User: The target is the bacterial acetyltransferase YqkA: MIKRIDFQDIHLTKKLFELQRASYHVEAELIGFFDLPPLKESFEEFQRCDETFLGYFYEDELTGALSFTTDGEELTICRMVVHPNHFRKGIAQMLLYDLEENNPESTILKVSTGKDNFPAKPYI
The starting nanobody is: QVQLQESGGGLVQAGGSLRLSCAASGSIDSNYVFGWYRQAPGKEREFVAGITGRGIRLYADSVKGRFTISRDNDTVYLQMNSLKPEDTAVYYCAAASDIAGLLFALPDYWGQGTQVTVSS

This is the structural model for those sequences.
């Protein structure tokens, strides 16, 4: 099940923050470098994020997420994270499909150029 | 089964334009997503632009507003305007069964590449 994450739900927002850290921790191990900006982001900083998050839920567990922003016909994909325990299950693919289906006014998709936007990319 | 052939590369002065073409041949599913990657000497191959079977266009932030991808049946075009020396690379056409294949550099098919050189 895929649904938008309401940042006013503090418990769900904390689970999302923990998901992001778990995913980036795997990336840090893969490249041997732990000084990654998302691993240095505080929960308070994350709460002020102006991106829209879609969460993938499996048996009520948040297992993956995608974030984006919109500006007219343009949609910018900012982050894509999958929990390490749920790698290779097509979660990233399903999040992208849902994003495309539910944003028909967006005829242009932009991908943010941050090198760590998609941590553990071969596995998600 | 699918072959991708790029053309339209060359030498151009900074600020100039080039149009790349990618002709696809073989058995092509109409749902395939097509894209362009580039690789500069000593760097990793990077995503540039893509287009879905429904015509949704994807762009890397680095080419924002300068490049336009389009598709006419089995031919994919990349219009490159306002070219900079940093755009110098071998440009590769690619085809994947979905958007994830393009974004994660795991397409089903690659072309052989066409050189684009932007002089200052």
């Amino acid at each position: 099940m895929i649904k938008r994450i309401d940042f006013q739900d503090i418990h769900l927002t904390k689970k999302l923050f923990e998901l992001q850290r778990a995913s980036y921790h795997v990336e840090a191990e893969l490249i041997g470098f732990f000084d990654l900006p998302p691993l240095k982001e505080s929960f308070e900083e994350f709460q002020r994020c102006d991106e829209t998050f879609l969460g993938y839920f499996y048996e009520d567990e948040l297992t993956g997420a995608l974030s984006f922003t919109t500006d007219g016909e343009e949609l910018t994909i900012c982050r894509m994270v999958v929990h390490p325990n749920h790698f290779r299950k097509g979660i990233a693919q399903m999040l992208l499909y849902d994003l495309e289906e539910n944003n028909p006014e967006s005829t242009i998709l932009k991908v943010s150029t941050g090198k760590d936007n998609f941590p553990a990319k071969p596995y998600i | 089964q699918v072959q991708l052939q790029e053309s339209g590369g060359g030498l151009v002065q900074a600020g100039g334009s080039l149009r790349l073409s990618c002709a696809a041949s073989g058995s092509i599913d109409s749902n395939y997503v097509f894209g362009w990657y580039r690789q500069a000497p000593g760097k990793e191959r990077e995503f540039v632009a893509g287009i879905t079977g429904r015509g949704i266009r994807l762009y890397a932030d680095s080419v924002k507003g300068r490049f336009t991808i389009s598709r006419d049946n089995d031919t994919v075009y990349l219009q490159m305007n306002s070219l900079k020396p940093e755009d110098t690379a071998v440009y590769y056409c690619a085809a994947a069964s979905d958007i994830a294949g393009l974004l994660f550099a795991l397409p089903d098919y690659w072309g052989q590449g066409t050189q684009v050189t932007v002089s200052s």
Where do they meet?

Reply: All structures and binding changes here are computed, with no measurement to confirm them. Numbering runs sequentially along each chain. The nanobody's CDR2 pairs backbone to backbone with the target strand around Leu109 and Val111, while its CDR3 lies against the target helix carrying Ala92, Gln93 and Leu96.

User: What happens with I56S, R57L and Y59E in CDR2?

Reply: Predicted binding is improved, and this design becomes the incumbent. Ser56 adds a hydrogen bond to target Glu100, Leu57 packs against target Ile108, and Glu59 forms a salt bridge with target Lys110. The backbone pairing survives. Each edit seems to suit its neighbor, but none can be credited alone.

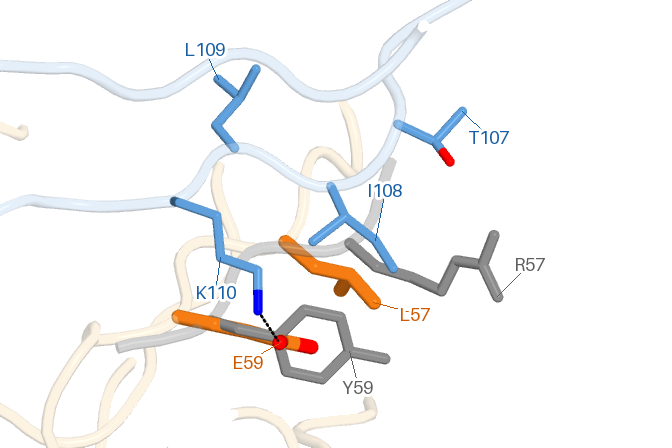
Y59E and R57L beside target Ile108 and Lys110, with old side chains gray, new ones orange and target residues blue. Only one of the repeated predictions is pictured each time, with dashes for its possible hydrogen bonds; the description keeps to bonds found in a majority of the models.

User: And R54E, in the same loop?

Reply: It reduces predicted binding, so Arg54 stays. The arginine rests against target Tyr97 and Glu100. Glutamate hydrogen-bonds to Tyr97 but leaves Glu100, and the pose shifts. Repulsion from the target's acidic Glu100 and Glu101 is a plausible cause.

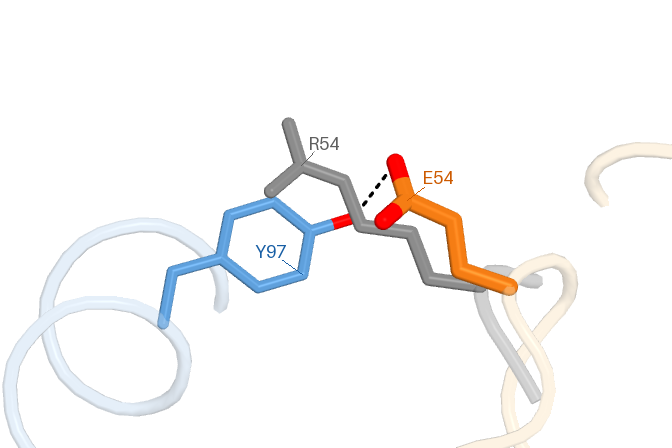
R54E near target Tyr97, with the old binder superposed on the new pose.

User: What about E59D, L103I and A105L?

Reply: Predicted binding is reduced, and the incumbent stands. The shorter Asp59 loses target Lys110, Ile108 and the backbone bond to Leu109. In CDR3, Ile103 leaves target Val111 and bonds through its backbone to Glu27, while position 105 still has no stable partner. The pose also moves, making the cause hard to assign.

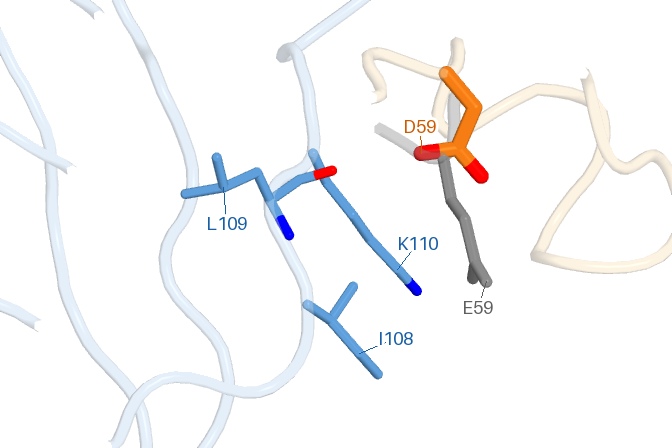
E59D beside target Ile108, Leu109 and Lys110.

User: How do A100D, L103I and L106Y fare in CDR3?

Reply: They reduce predicted binding and are dropped. In a shifted pose, Asp100 loses alanine's contact with target Ile124 and only grazes the surface around Val82. Ile103 trades target Val111 for Met80, and Tyr106 trades target Pro122 for Arg88. A charge beside largely nonpolar residues may be costly, though that edit is not isolated.

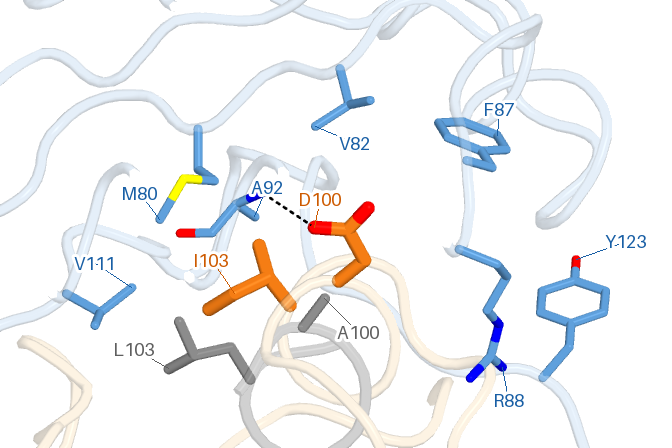
A100D and L103I among target Met80, Val82, Arg88 and Val111.

User: Suppose we make L57R, E59Y and A100G?

Reply: Predicted binding is greatly reduced, so the incumbent remains. The two reversions give up Leu57's packing on target Ile108 and Glu59's salt bridge to target Lys110. Gly100 makes little contact, and the pose shifts. This fits a preference for the leucine and glutamate, although glycine's flexibility could also matter.

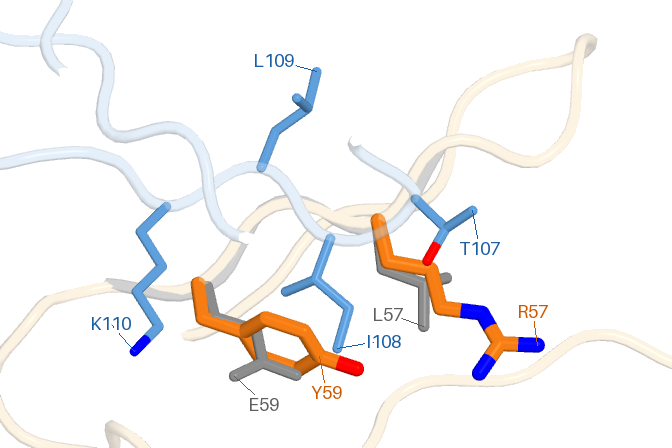
E59Y and L57R along target Thr107 to Lys110.

User: What do R54H, S56Y and F104L do?

Reply: They sharply reduce predicted binding and are discarded. In the incumbent, Arg54 and Ser56 meet target Glu100, and Phe104 touches target Met80, Ala120 and Tyr123. The new design has no reliable pose, so its contacts cannot explain the result.

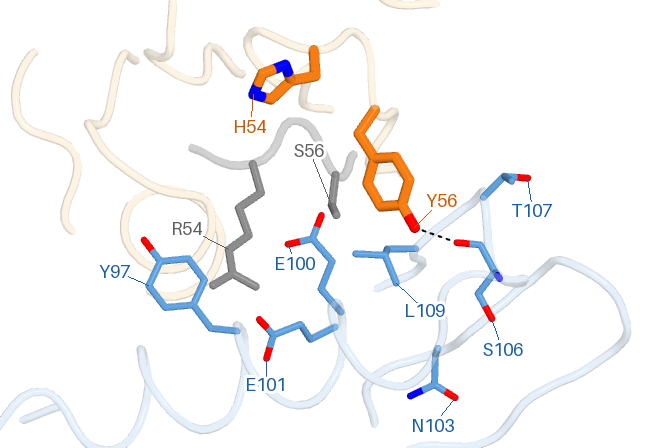
S56Y and R54H near target Tyr97, Glu100 and Glu101.

User: And I99L, in CDR3?

Reply: This improves predicted binding, giving a new incumbent. Leucine keeps isoleucine's contacts with target Gln93 and Leu96 and adds Ala92. Branching farther from the backbone may fit this helix face better. The pose adjusts too, with binder Ser97 now hydrogen-bonding to target Arg88.

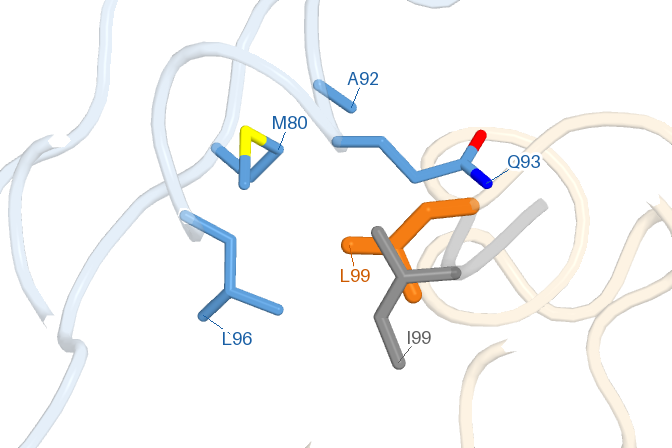
I99L against target Ala92, Gln93 and Leu96.

User: What does F104H do?

Reply: Predicted binding is improved, and His104 is carried forward. Phenylalanine packs against target Tyr24, Met80 and Phe87. Histidine packs against Tyr24, Glu27 and Phe118, and hydrogen-bonds to Glu27 and the Met80 backbone. This pocket seems to reward a ring that also satisfies polar groups.

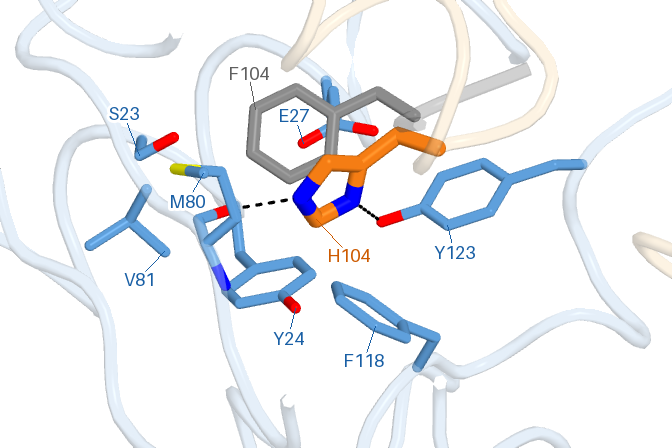
F104H among target Tyr24, Glu27, Met80 and Phe118.

User: And next door, A105R?

Reply: Predicted binding is essentially unchanged, so Ala105 stays. Alanine has no lasting contact, whereas arginine forms a salt bridge with target Glu27 and touches Tyr123. However, binder His104 stops packing against Glu27, which may offset the gain.

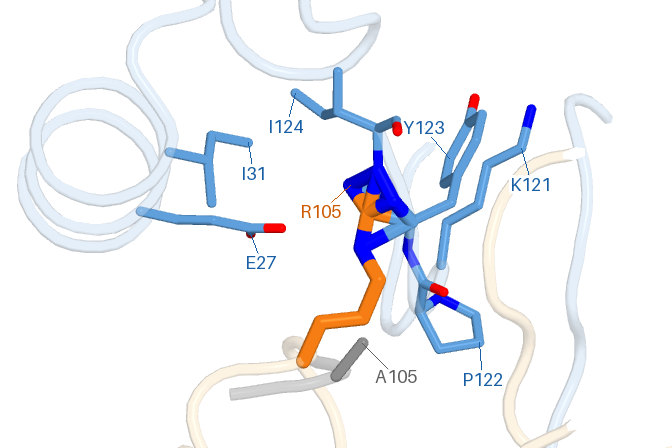
A105R near target Glu27 and Tyr123.

User: What about D98H?

Reply: It greatly reduces predicted binding and is not kept. Binder Asp98 only brushes target Phe87, Arg88, Ala92 and Gln93, and histidine yields no dependable pose. Such light contacts do not explain the drop; the aspartate may shape CDR3 or complement Arg88's charge.

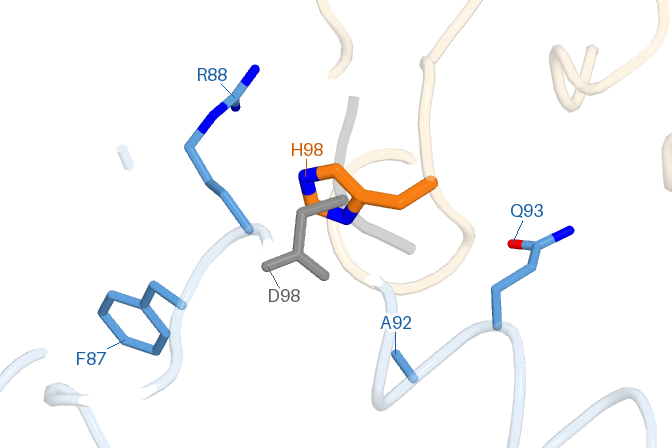
D98H near target Phe87, Arg88, Ala92 and Gln93.

User: What if E59Y and H104F are combined?

Reply: Predicted binding is reduced by a wide margin, and the incumbent holds. Tyr59 loses target Lys110 and Ile108, and neighboring backbone bonds to the strand disappear. Phe104 still packs but cannot make histidine's side-chain hydrogen bonds. Both reversions may contribute.

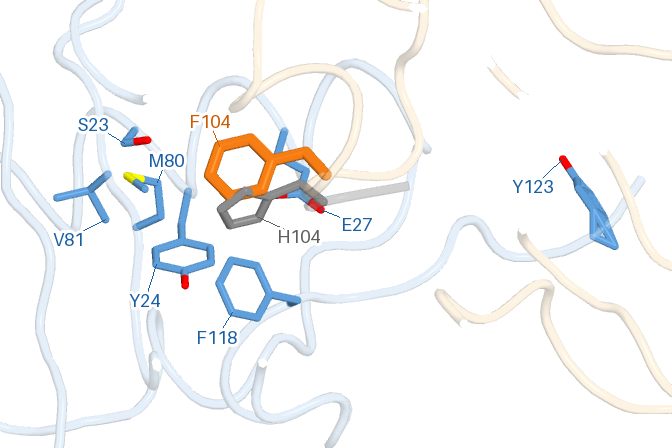
H104F among target Tyr24, Glu27, Met80 and Phe118.

User: How does L58K fare in CDR2?

Reply: Predicted binding is heavily reduced, so Leu58 stays. Leucine sits on target Leu109 and Val111, while lysine ends up at target Ile31 in a displaced pose. Binder Leu57 and Glu59 lose strand contacts too. The nonpolar patch probably tolerates a charge poorly.

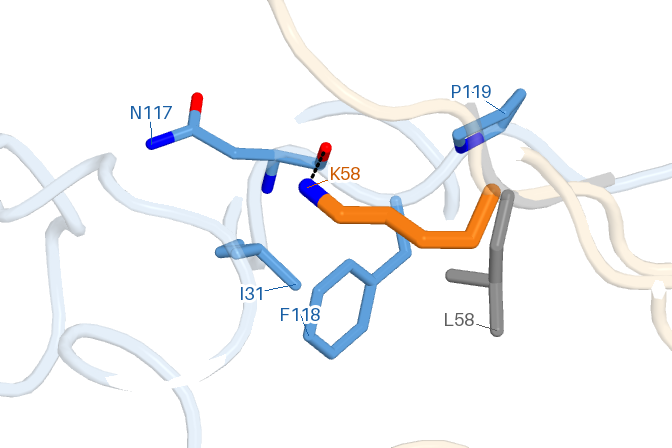
L58K near target Ile31 and Phe118, with the old binder superposed on the new pose.

User: And L99G?

Reply: It strongly reduces predicted binding, and Leu99 is retained. Leucine covers target Ala92, Gln93 and Leu96, whereas glycine scarcely reaches the helix. Binder Leu58 and Leu103 also lose packing, suggesting that Leu99 supports a shared hydrophobic core.

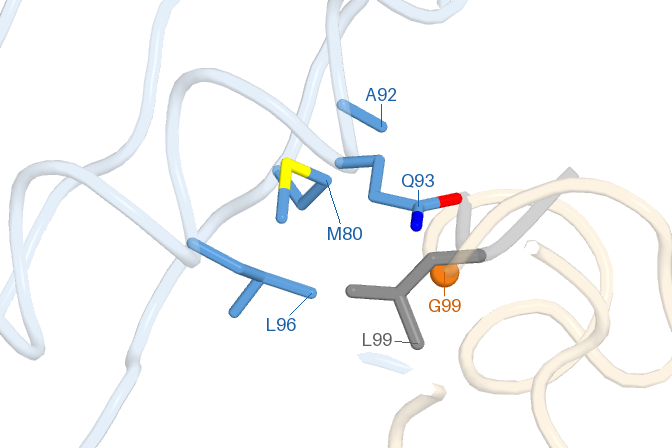
L99G beside target Met80, Ala92, Gln93 and Leu96.

User: What about A100P with L106F?

Reply: They leave predicted binding about the same, so the incumbent stays. Pro100 turns alanine's glancing contacts with target Val82 and Ala92 into packing. Phe106 keeps target Glu27 and adds Leu30. Here, extra contact brings no clear benefit.

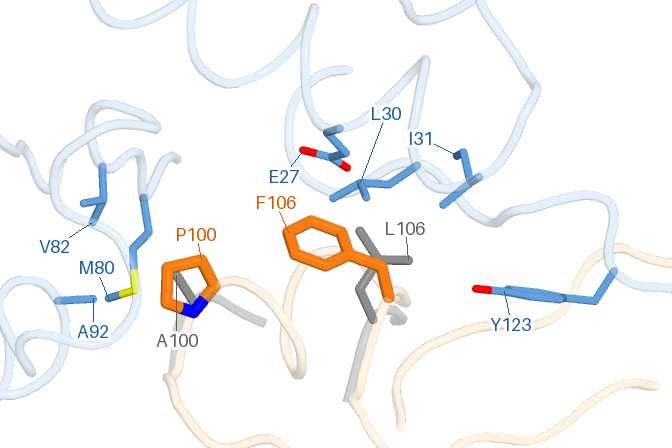
L106F and A100P near target Glu27, Leu30, Val82 and Ala92.

User: What does L103M do?

Reply: Predicted binding is greatly reduced, and Leu103 stays. Leucine packs on target Met80 and Phe118. Methionine keeps Met80 and reaches Ile77, Arg79 and Val111, but loses Phe118. The binder's Glu59 salt bridge and Asp61 backbone bond also vanish, so the longer chain may disturb the strand pairing.

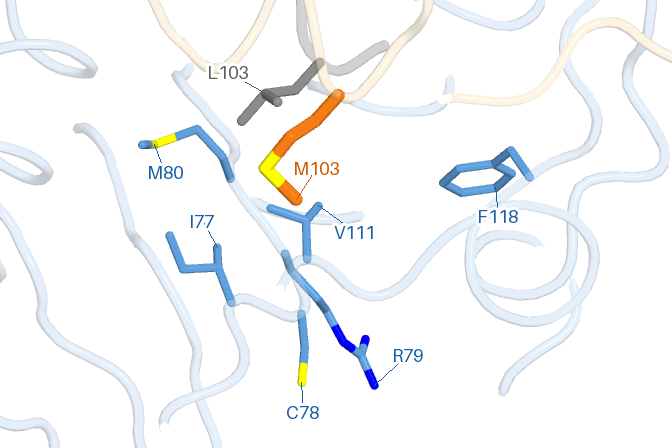
L103M among target Ile77, Met80, Val111 and Phe118.

User: And G53S in CDR2 with S97D in CDR3?

Reply: Together they improve predicted binding, and both join the incumbent. Ser53 only grazes target Tyr97, where glycine has no stable contact. Asp97 replaces serine's hydrogen bond to target Arg88 with a salt bridge and adds a backbone bond to Gln93. Charge pairing is a likely explanation, though neither edit appears alone.

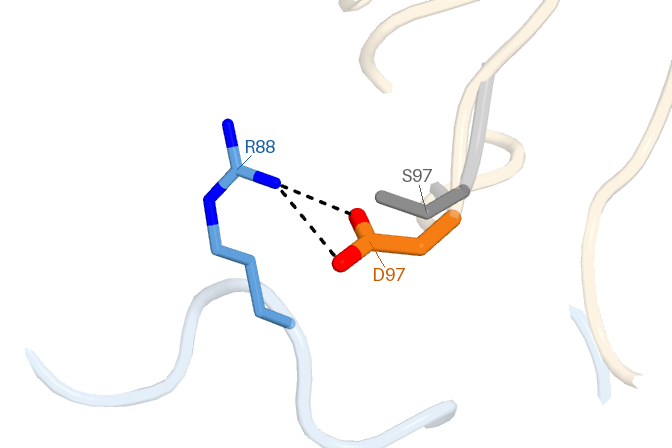
S97D beside target Arg88.

User: Which design is best overall?

Reply: The one carrying G53S, I56S, R57L, Y59E, S97D, I99L and F104H. Its predicted binding is greatly improved over the start, and its interface is modelled with confidence.
Its sequence is: QVQLQESGGGLVQAGGSLRLSCAASGSIDSNYVFGWYRQAPGKEREFVAGITSRGSLLEADSVKGRFTISRDNDTVYLQMNSLKPEDTAVYYCAAADDLAGLLHALPDYWGQGTQVTVSS

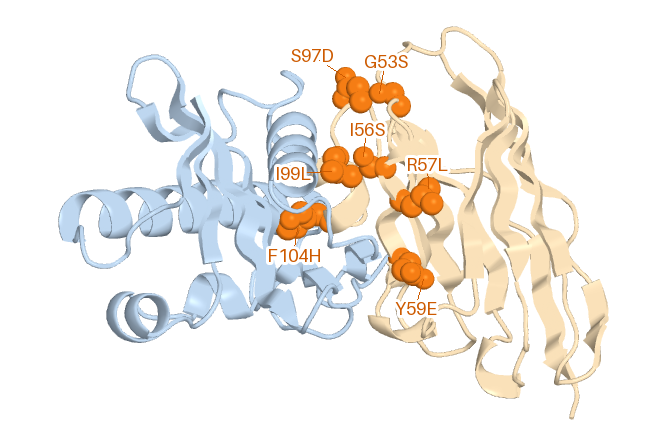
The final complex, with the target pale blue, the binder pale orange and side chains that differ from the start as orange spheres.

User: So what does this target want from a binder?

Reply: The predictions favor CDR2 pairing with the target strand at Leu109 and Val111, beside a hydrophobic core. Binder leucines at 58, 99 and 103 supply that core, covering target Met80, Ala92, Leu96, Leu109, Val111 and Phe118. Binder position 104 prefers histidine, a ring that can hydrogen-bond to target Glu27 and the Met80 backbone.

Around the core, they favor binder Arg54 and Ser56 near target Glu100 and Glu101, and binder Asp97 and Asp98 near target Arg88. Binder Leu57 and Glu59 also feature in the better designs, though their contacts with target Ile108 and Lys110 are not steady in the final model. The support for 56, 57, 59 and 97 comes only from combined edits.

In the binder, the predictions argue against an acid at 54, lysine at 58, histidine at 98, glycine at 99 and methionine at 103. Extra contacts at 100, 105 and 106 show no clear predicted gain.